Client: The target is adenine phosphoribosyltransferase from Flavobacteriaceae: MTIDAITTIEECRKVLTSEIKTFPDWPEKGVNFKDVQSILFNPELASITSHYLKELLPKNKKNEYEFNKILCFDARGFLFGFDLAKIANAPMILARKPGKLPGELITQTFQKEYGTDEIQVQEGLIKPGDKVLIHDDLLATGGTAGAAAEIILKCGAQIAGFNFIMDLTFLPGRKELQKYVPNHKIKALLEF

The starting minibinder is: MSKREEKFLEYLYKVFERAKENGKSDSDIKFILFYFANTYFDYYDADKEFKKQAVKFIKELFQ

Consultant: All structures and binding effects here are computed estimates, untested by experiment.

Client: The first trial is F31R/F34M. Binder Phe31 rests against target Ile20, Lys34, Met166 and Phe192, and binder Phe34 against target Pro27, Val31 and Phe33. Is this variant predicted to bind more tightly than the start?

Consultant: No; predicted binding is far weaker, and no reliable bound arrangement emerges. Putting a charge into a largely hydrophobic patch may be costly, though either swap could be responsible. The start remains the template, our best design so far.

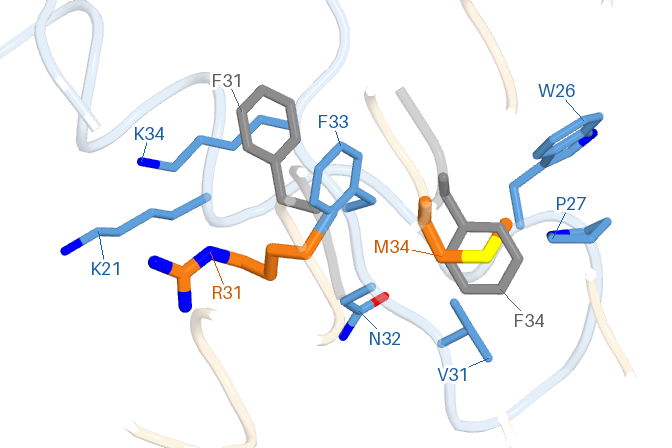
F31R/F34M near target Lys21, Pro27, Phe33 and Lys34, with old side chains gray, new ones orange and target residues blue. Here and below, any dashes link polar atoms that lie close in one sampled model; the text goes by what most predictions agree on, which may be fewer bonds.

Client: In helix 2, binder Ser27 grazes target Lys21, while binder Tyr35 contacts target Asp35, Arg76, Leu138 and Met166 and hydrogen-bonds to Asp137. Can S27D/Y35N be regarded as beneficial?

Consultant: No, it is predicted to be detrimental. Binder Asp27 finds no lasting partner, and Asn35 only skims the target. Asparagine is probably too short to replace tyrosine's packing and hydrogen bond.

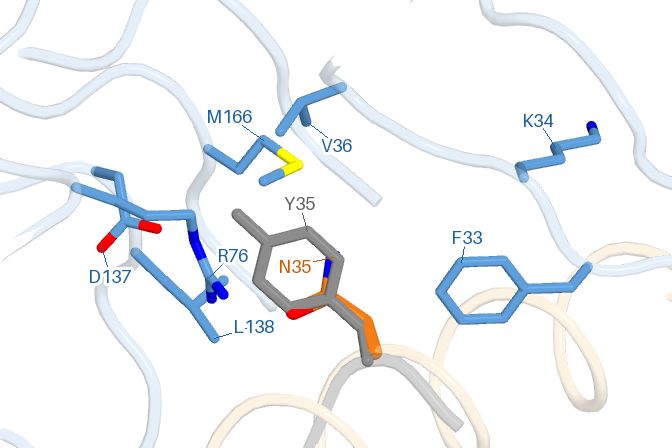
Y35N near target Arg76, Asp137, Leu138 and Met166.

Client: F31Y/Y43I changes binder Phe31 again, plus Tyr43, which lies against target Lys97 and Asp117 and hydrogen-bonds with Lys97 and Glu118. True or false: this would favor binding.

Consultant: False; it is expected to disfavor binding. Binder Tyr31 bonds to the backbone of target Lys34 but leaves Ile20, Met166 and Phe192, while binder Ile43 makes only glancing contacts. The added hydroxyl may suit that hydrophobic patch poorly, but either swap could hurt.

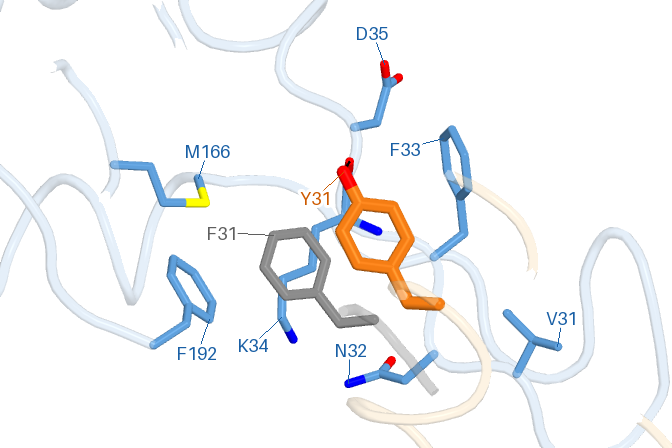
F31Y near target Phe33, Lys34, Met166 and Phe192.

Client: Binder Thr39 hydrogen-bonds to target Arg76, and binder Lys59, in helix 3, touches target Val31 and pairs with Glu28. Any binding benefit from T39S/K59R?

Consultant: No predicted benefit, no harm. Serine keeps the hydrogen bond and arginine the salt bridge, so the relevant chemistry seems preserved.

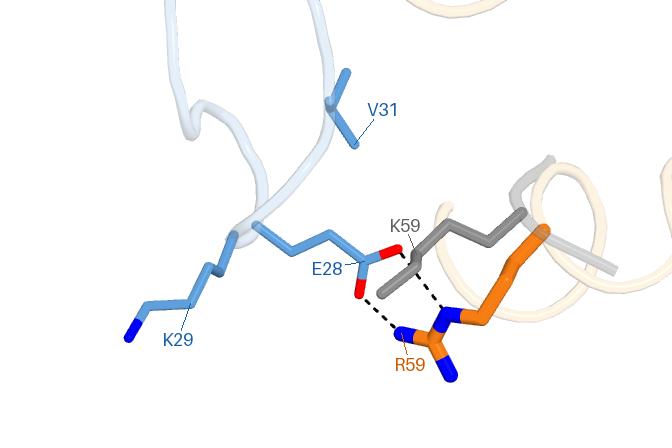
K59R near target Glu28, Lys29 and Val31.

Client: Binder Glu6 has no regular target partner, while Phe34 covers target Pro27, Val31 and Phe33. Is E6K/F34H predicted to improve on the template?

Consultant: No, roughly equal. Binder Lys6 stays unengaged, and His34 retains target Val31 and Phe33, suggesting phenylalanine is dispensable here.

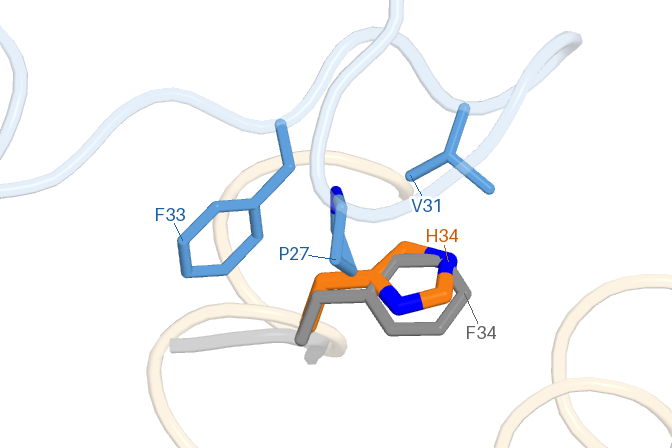
F34H near target Pro27, Val31 and Phe33.

Client: K24L/Y43E replaces binder Lys24, a loop residue lying against target Phe170 and Phe192, and binder Tyr43, beside target Lys97 and Asp117. What's the binding verdict?

Consultant: Unfavorable: much weaker predicted binding. With no trustworthy placement of the binder, contacts cannot tell us which swap matters.

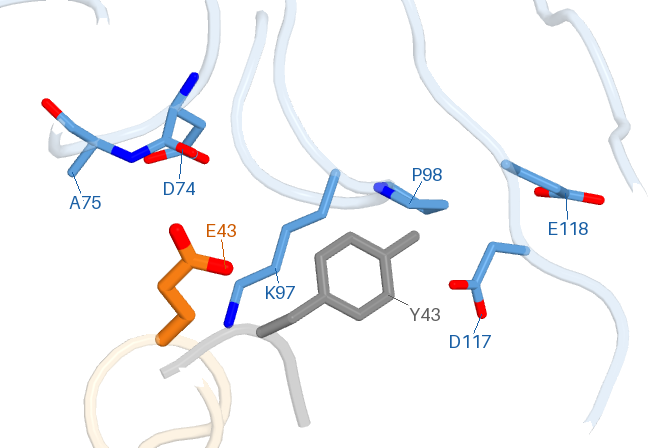
Y43E, overlaid on the template's pose, near target Lys97, Asp117 and Glu118.

Client: Y11M/K24Y alters that same loop lysine and binder Tyr11, which meets target Glu113 and Tyr114 from helix 1. Does this variant bind more tightly?

Consultant: No; modeled binding is far weaker, again without a dependable complex. Losing the lysine is a shared suspect, although losing the tyrosine ring could also matter.

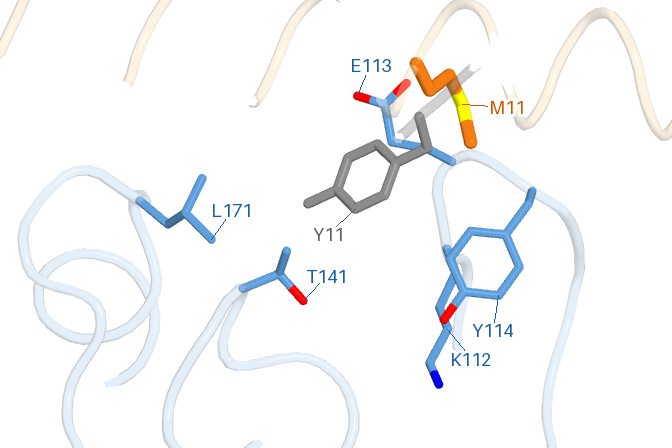
Y11M, overlaid on the template's pose, near target Glu113, Tyr114 and Thr141.

Client: S2T/K24L pairs the loop swap beside target Phe170 and Phe192 with one at binder Ser2, which has no stable contact. Can it be regarded as beneficial?

Consultant: No, it is predicted to be strongly detrimental, with no convincing docked position. All three variants lacking binder Lys24 fare this way, suggesting its flexible stem and charged tip suit the edge of that aromatic patch or support the loop.

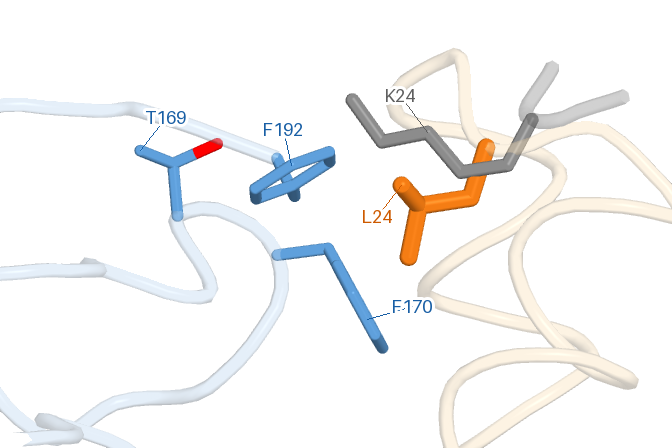
K24L, overlaid on the template's pose, near target Thr169, Phe170 and Phe192.

Client: Binder Lys30 has no consistent partner, and Tyr43 engages target Lys97, Asp117 and Glu118. True or false: K30S/Y43E would favor binding.

Consultant: True, as modeled, and this becomes the template. Binder Ser30 brushes target Asn32, and binder Glu43 forms a salt bridge with target Lys112, despite the nearby negative Asp117. That bridge may help, as may new packing of binder Phe36 on target Leu138 and Leu168. The result further implicates K24L in the K24L/Y43E setback.

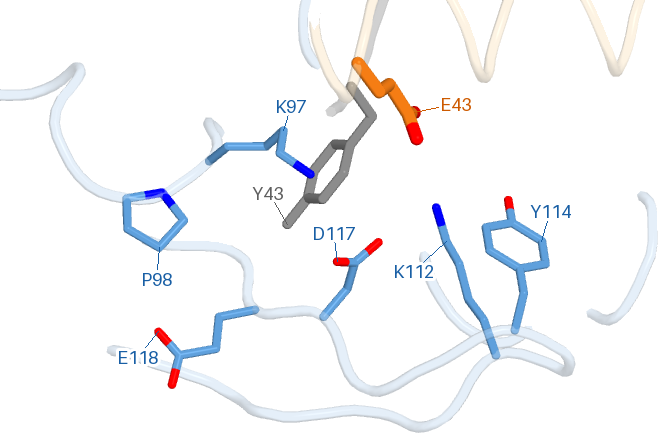
Y43E near target Lys97, Lys112 and Asp117.

Client: Binder Phe34 still covers target Pro27, Val31 and Phe33, and binder Thr39 bonds to target Arg76. Any binding benefit from F34N/T39R?

Consultant: Yes, a predicted benefit, and both swaps join the template. Binder Asn34 touches target Trp26. Binder Arg39 lies along target Arg76 and Leu138 and forms salt bridges with Asp136 and Asp137. Reaching that acidic pair plausibly explains the gain, though the swaps are not separated.

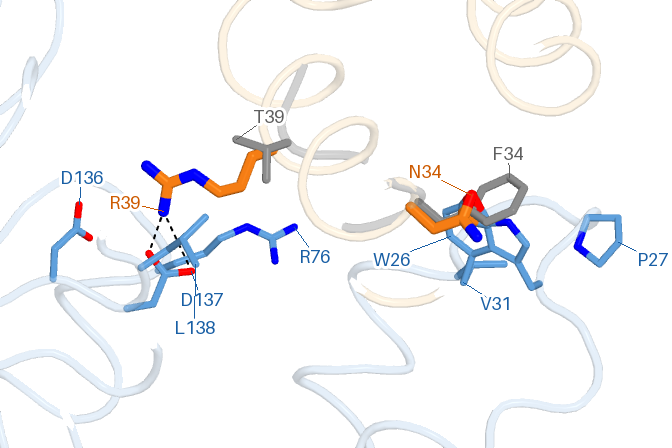
F34N/T39R near target Trp26, Arg76, Asp136 and Asp137.

Client: Binder Lys7 leans on target Tyr114, and binder Tyr35 hydrogen-bonds to target Asp137 amid Val36, Leu138 and Met166. Is K7R/Y35F predicted to be an improvement?

Consultant: No, a step backward. Binder Arg7 keeps its neighbor, and Phe35 keeps the hydrophobic contacts but cannot bond to target Asp137. The missing hydroxyl is the likelier cause.

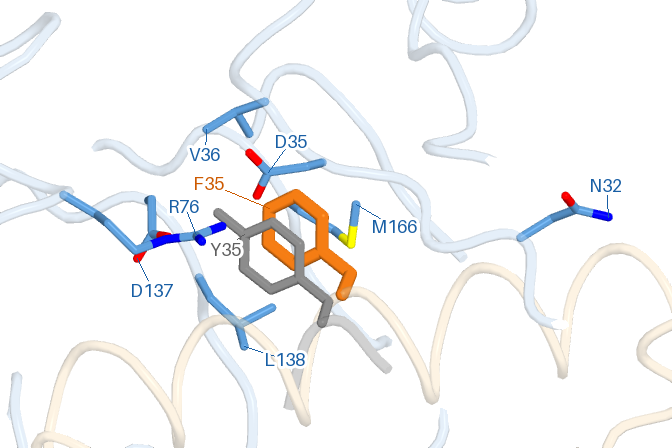
Y35F near target Val36, Asp137, Leu138 and Met166.

Client: Binder Phe36 sits against target Ala140, Leu168 and Leu171, and binder Val55 against target Pro27. What's the verdict on F36L/V55T?

Consultant: Favorable: stronger predicted binding, making this the template. Binder Leu36 keeps only target Leu168, while binder Thr55 touches target Trp26 as well as Pro27. Binder helix 1 gains contacts with target Thr141 and Leu171, perhaps because a smaller residue 36 lets it settle closer, but either swap could contribute.

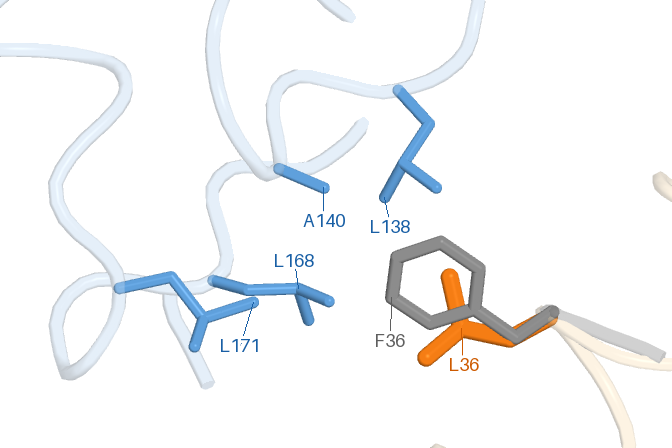
F36L near target Ala140, Leu168 and Leu171.

Client: Binder Glu43 pairs with target Lys112 near Asp117, while binder Lys59 now lacks a steady partner. Does the E43Q/K59Y variant bind more tightly?

Consultant: No, predicted binding is essentially unchanged, so the template stays. Binder Tyr59 grazes target Trp26. Binder Gln43 loses the salt bridge, but it and binder Asp42 and Asp45 pick up polar contacts with target Lys97, which may compensate.

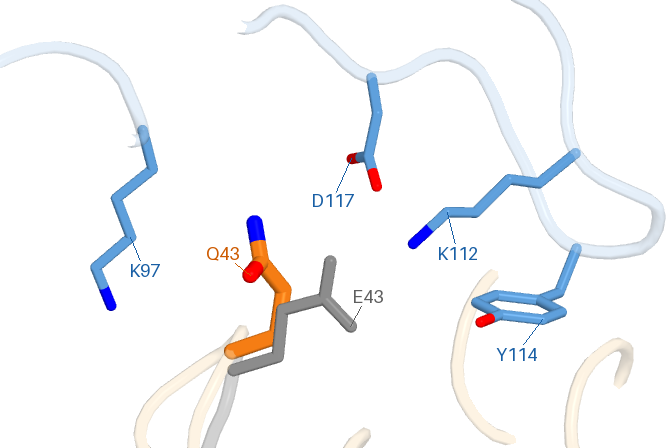
E43Q near target Lys97, Lys112 and Asp117.

Client: Binder Val15 touches target Phe170 and Leu171, and binder Leu36 touches target Leu168. Can V15T/L36E be regarded as beneficial?

Consultant: No, it is predicted to be inconsequential and is not kept. Binder Thr15 still meets target Phe170, and binder Glu36 still meets target Leu168. Glutamate's carbon stem may supply enough packing there.

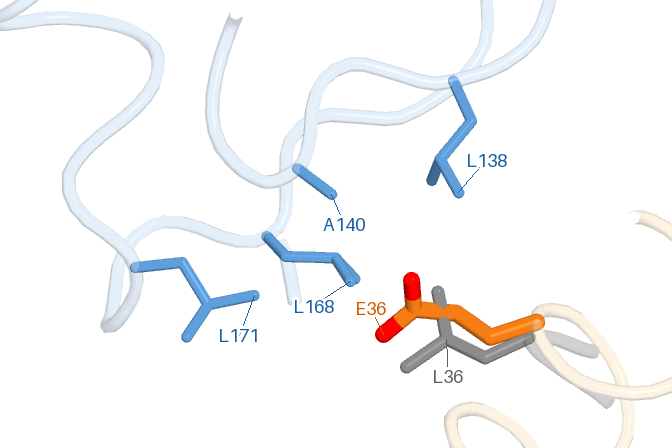
L36E near target Leu138, Ala140 and Leu168.

Client: Binder Tyr35 now hydrogen-bonds to target Arg76 and Asp137, and binder Arg39 bridges to target Asp136 and Asp137. True or false: Y35F/R39Q would favor binding.

Consultant: False; it is expected to disfavor binding. Binder Phe35 stays well packed without those hydrogen bonds, and Gln39 hardly reaches the target. Packing alone apparently cannot replace this polar network.

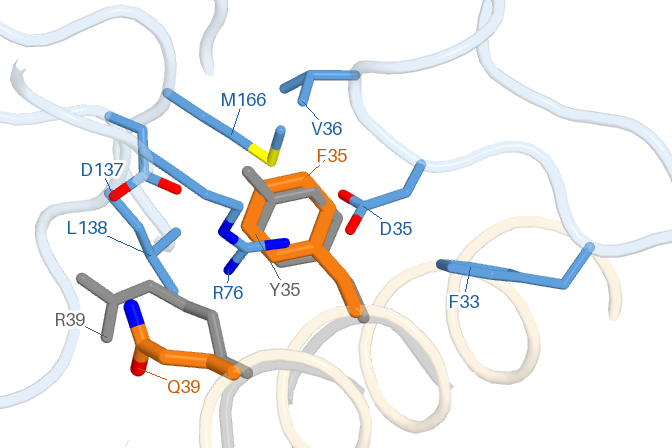
Y35F/R39Q near target Arg76, Asp137 and Leu138.

Client: Which design is best overall?

Consultant: The template carrying K30S/F34N/F36L/T39R/Y43E/V55T, predicted to bind far better than the start, with a confidently modeled interface: MSKREEKFLEYLYKVFERAKENGKSDSDISFILNYLANRYFDEYDADKEFKKQATKFIKELFQ

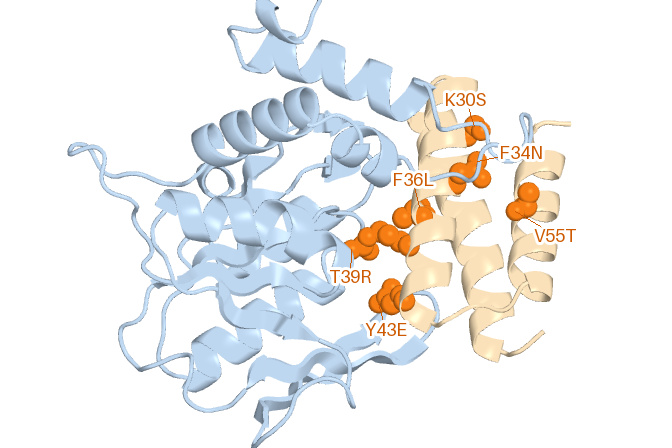
The final complex, with the target pale blue, the binder pale orange and side chains that differ from the start as orange spheres.

Client: What does this target want from a binder?

Consultant: The predictions favor hydrophobic packing around a polar center, though paired swaps make individual roles inferences. On binder helix 2, that means phenylalanine at 31 against target Ile20, Met166 and Phe192, tyrosine at 35 offering its hydroxyl to target Asp137, and a long, positive arginine at 39 reaching target Asp136 and Asp137. Binder Lys24 borders target Phe170 and Phe192, while binder helix 1 covers target Tyr114 and Phe170.

Binder positions 34, 36, 43 and 59 look more tolerant: leucine or glutamate serves at 36, and glutamate or glutamine at 43. The predictions argue against replacing binder Lys24, adding charge or a hydroxyl at 31, or stripping the polar groups from 35 and 39.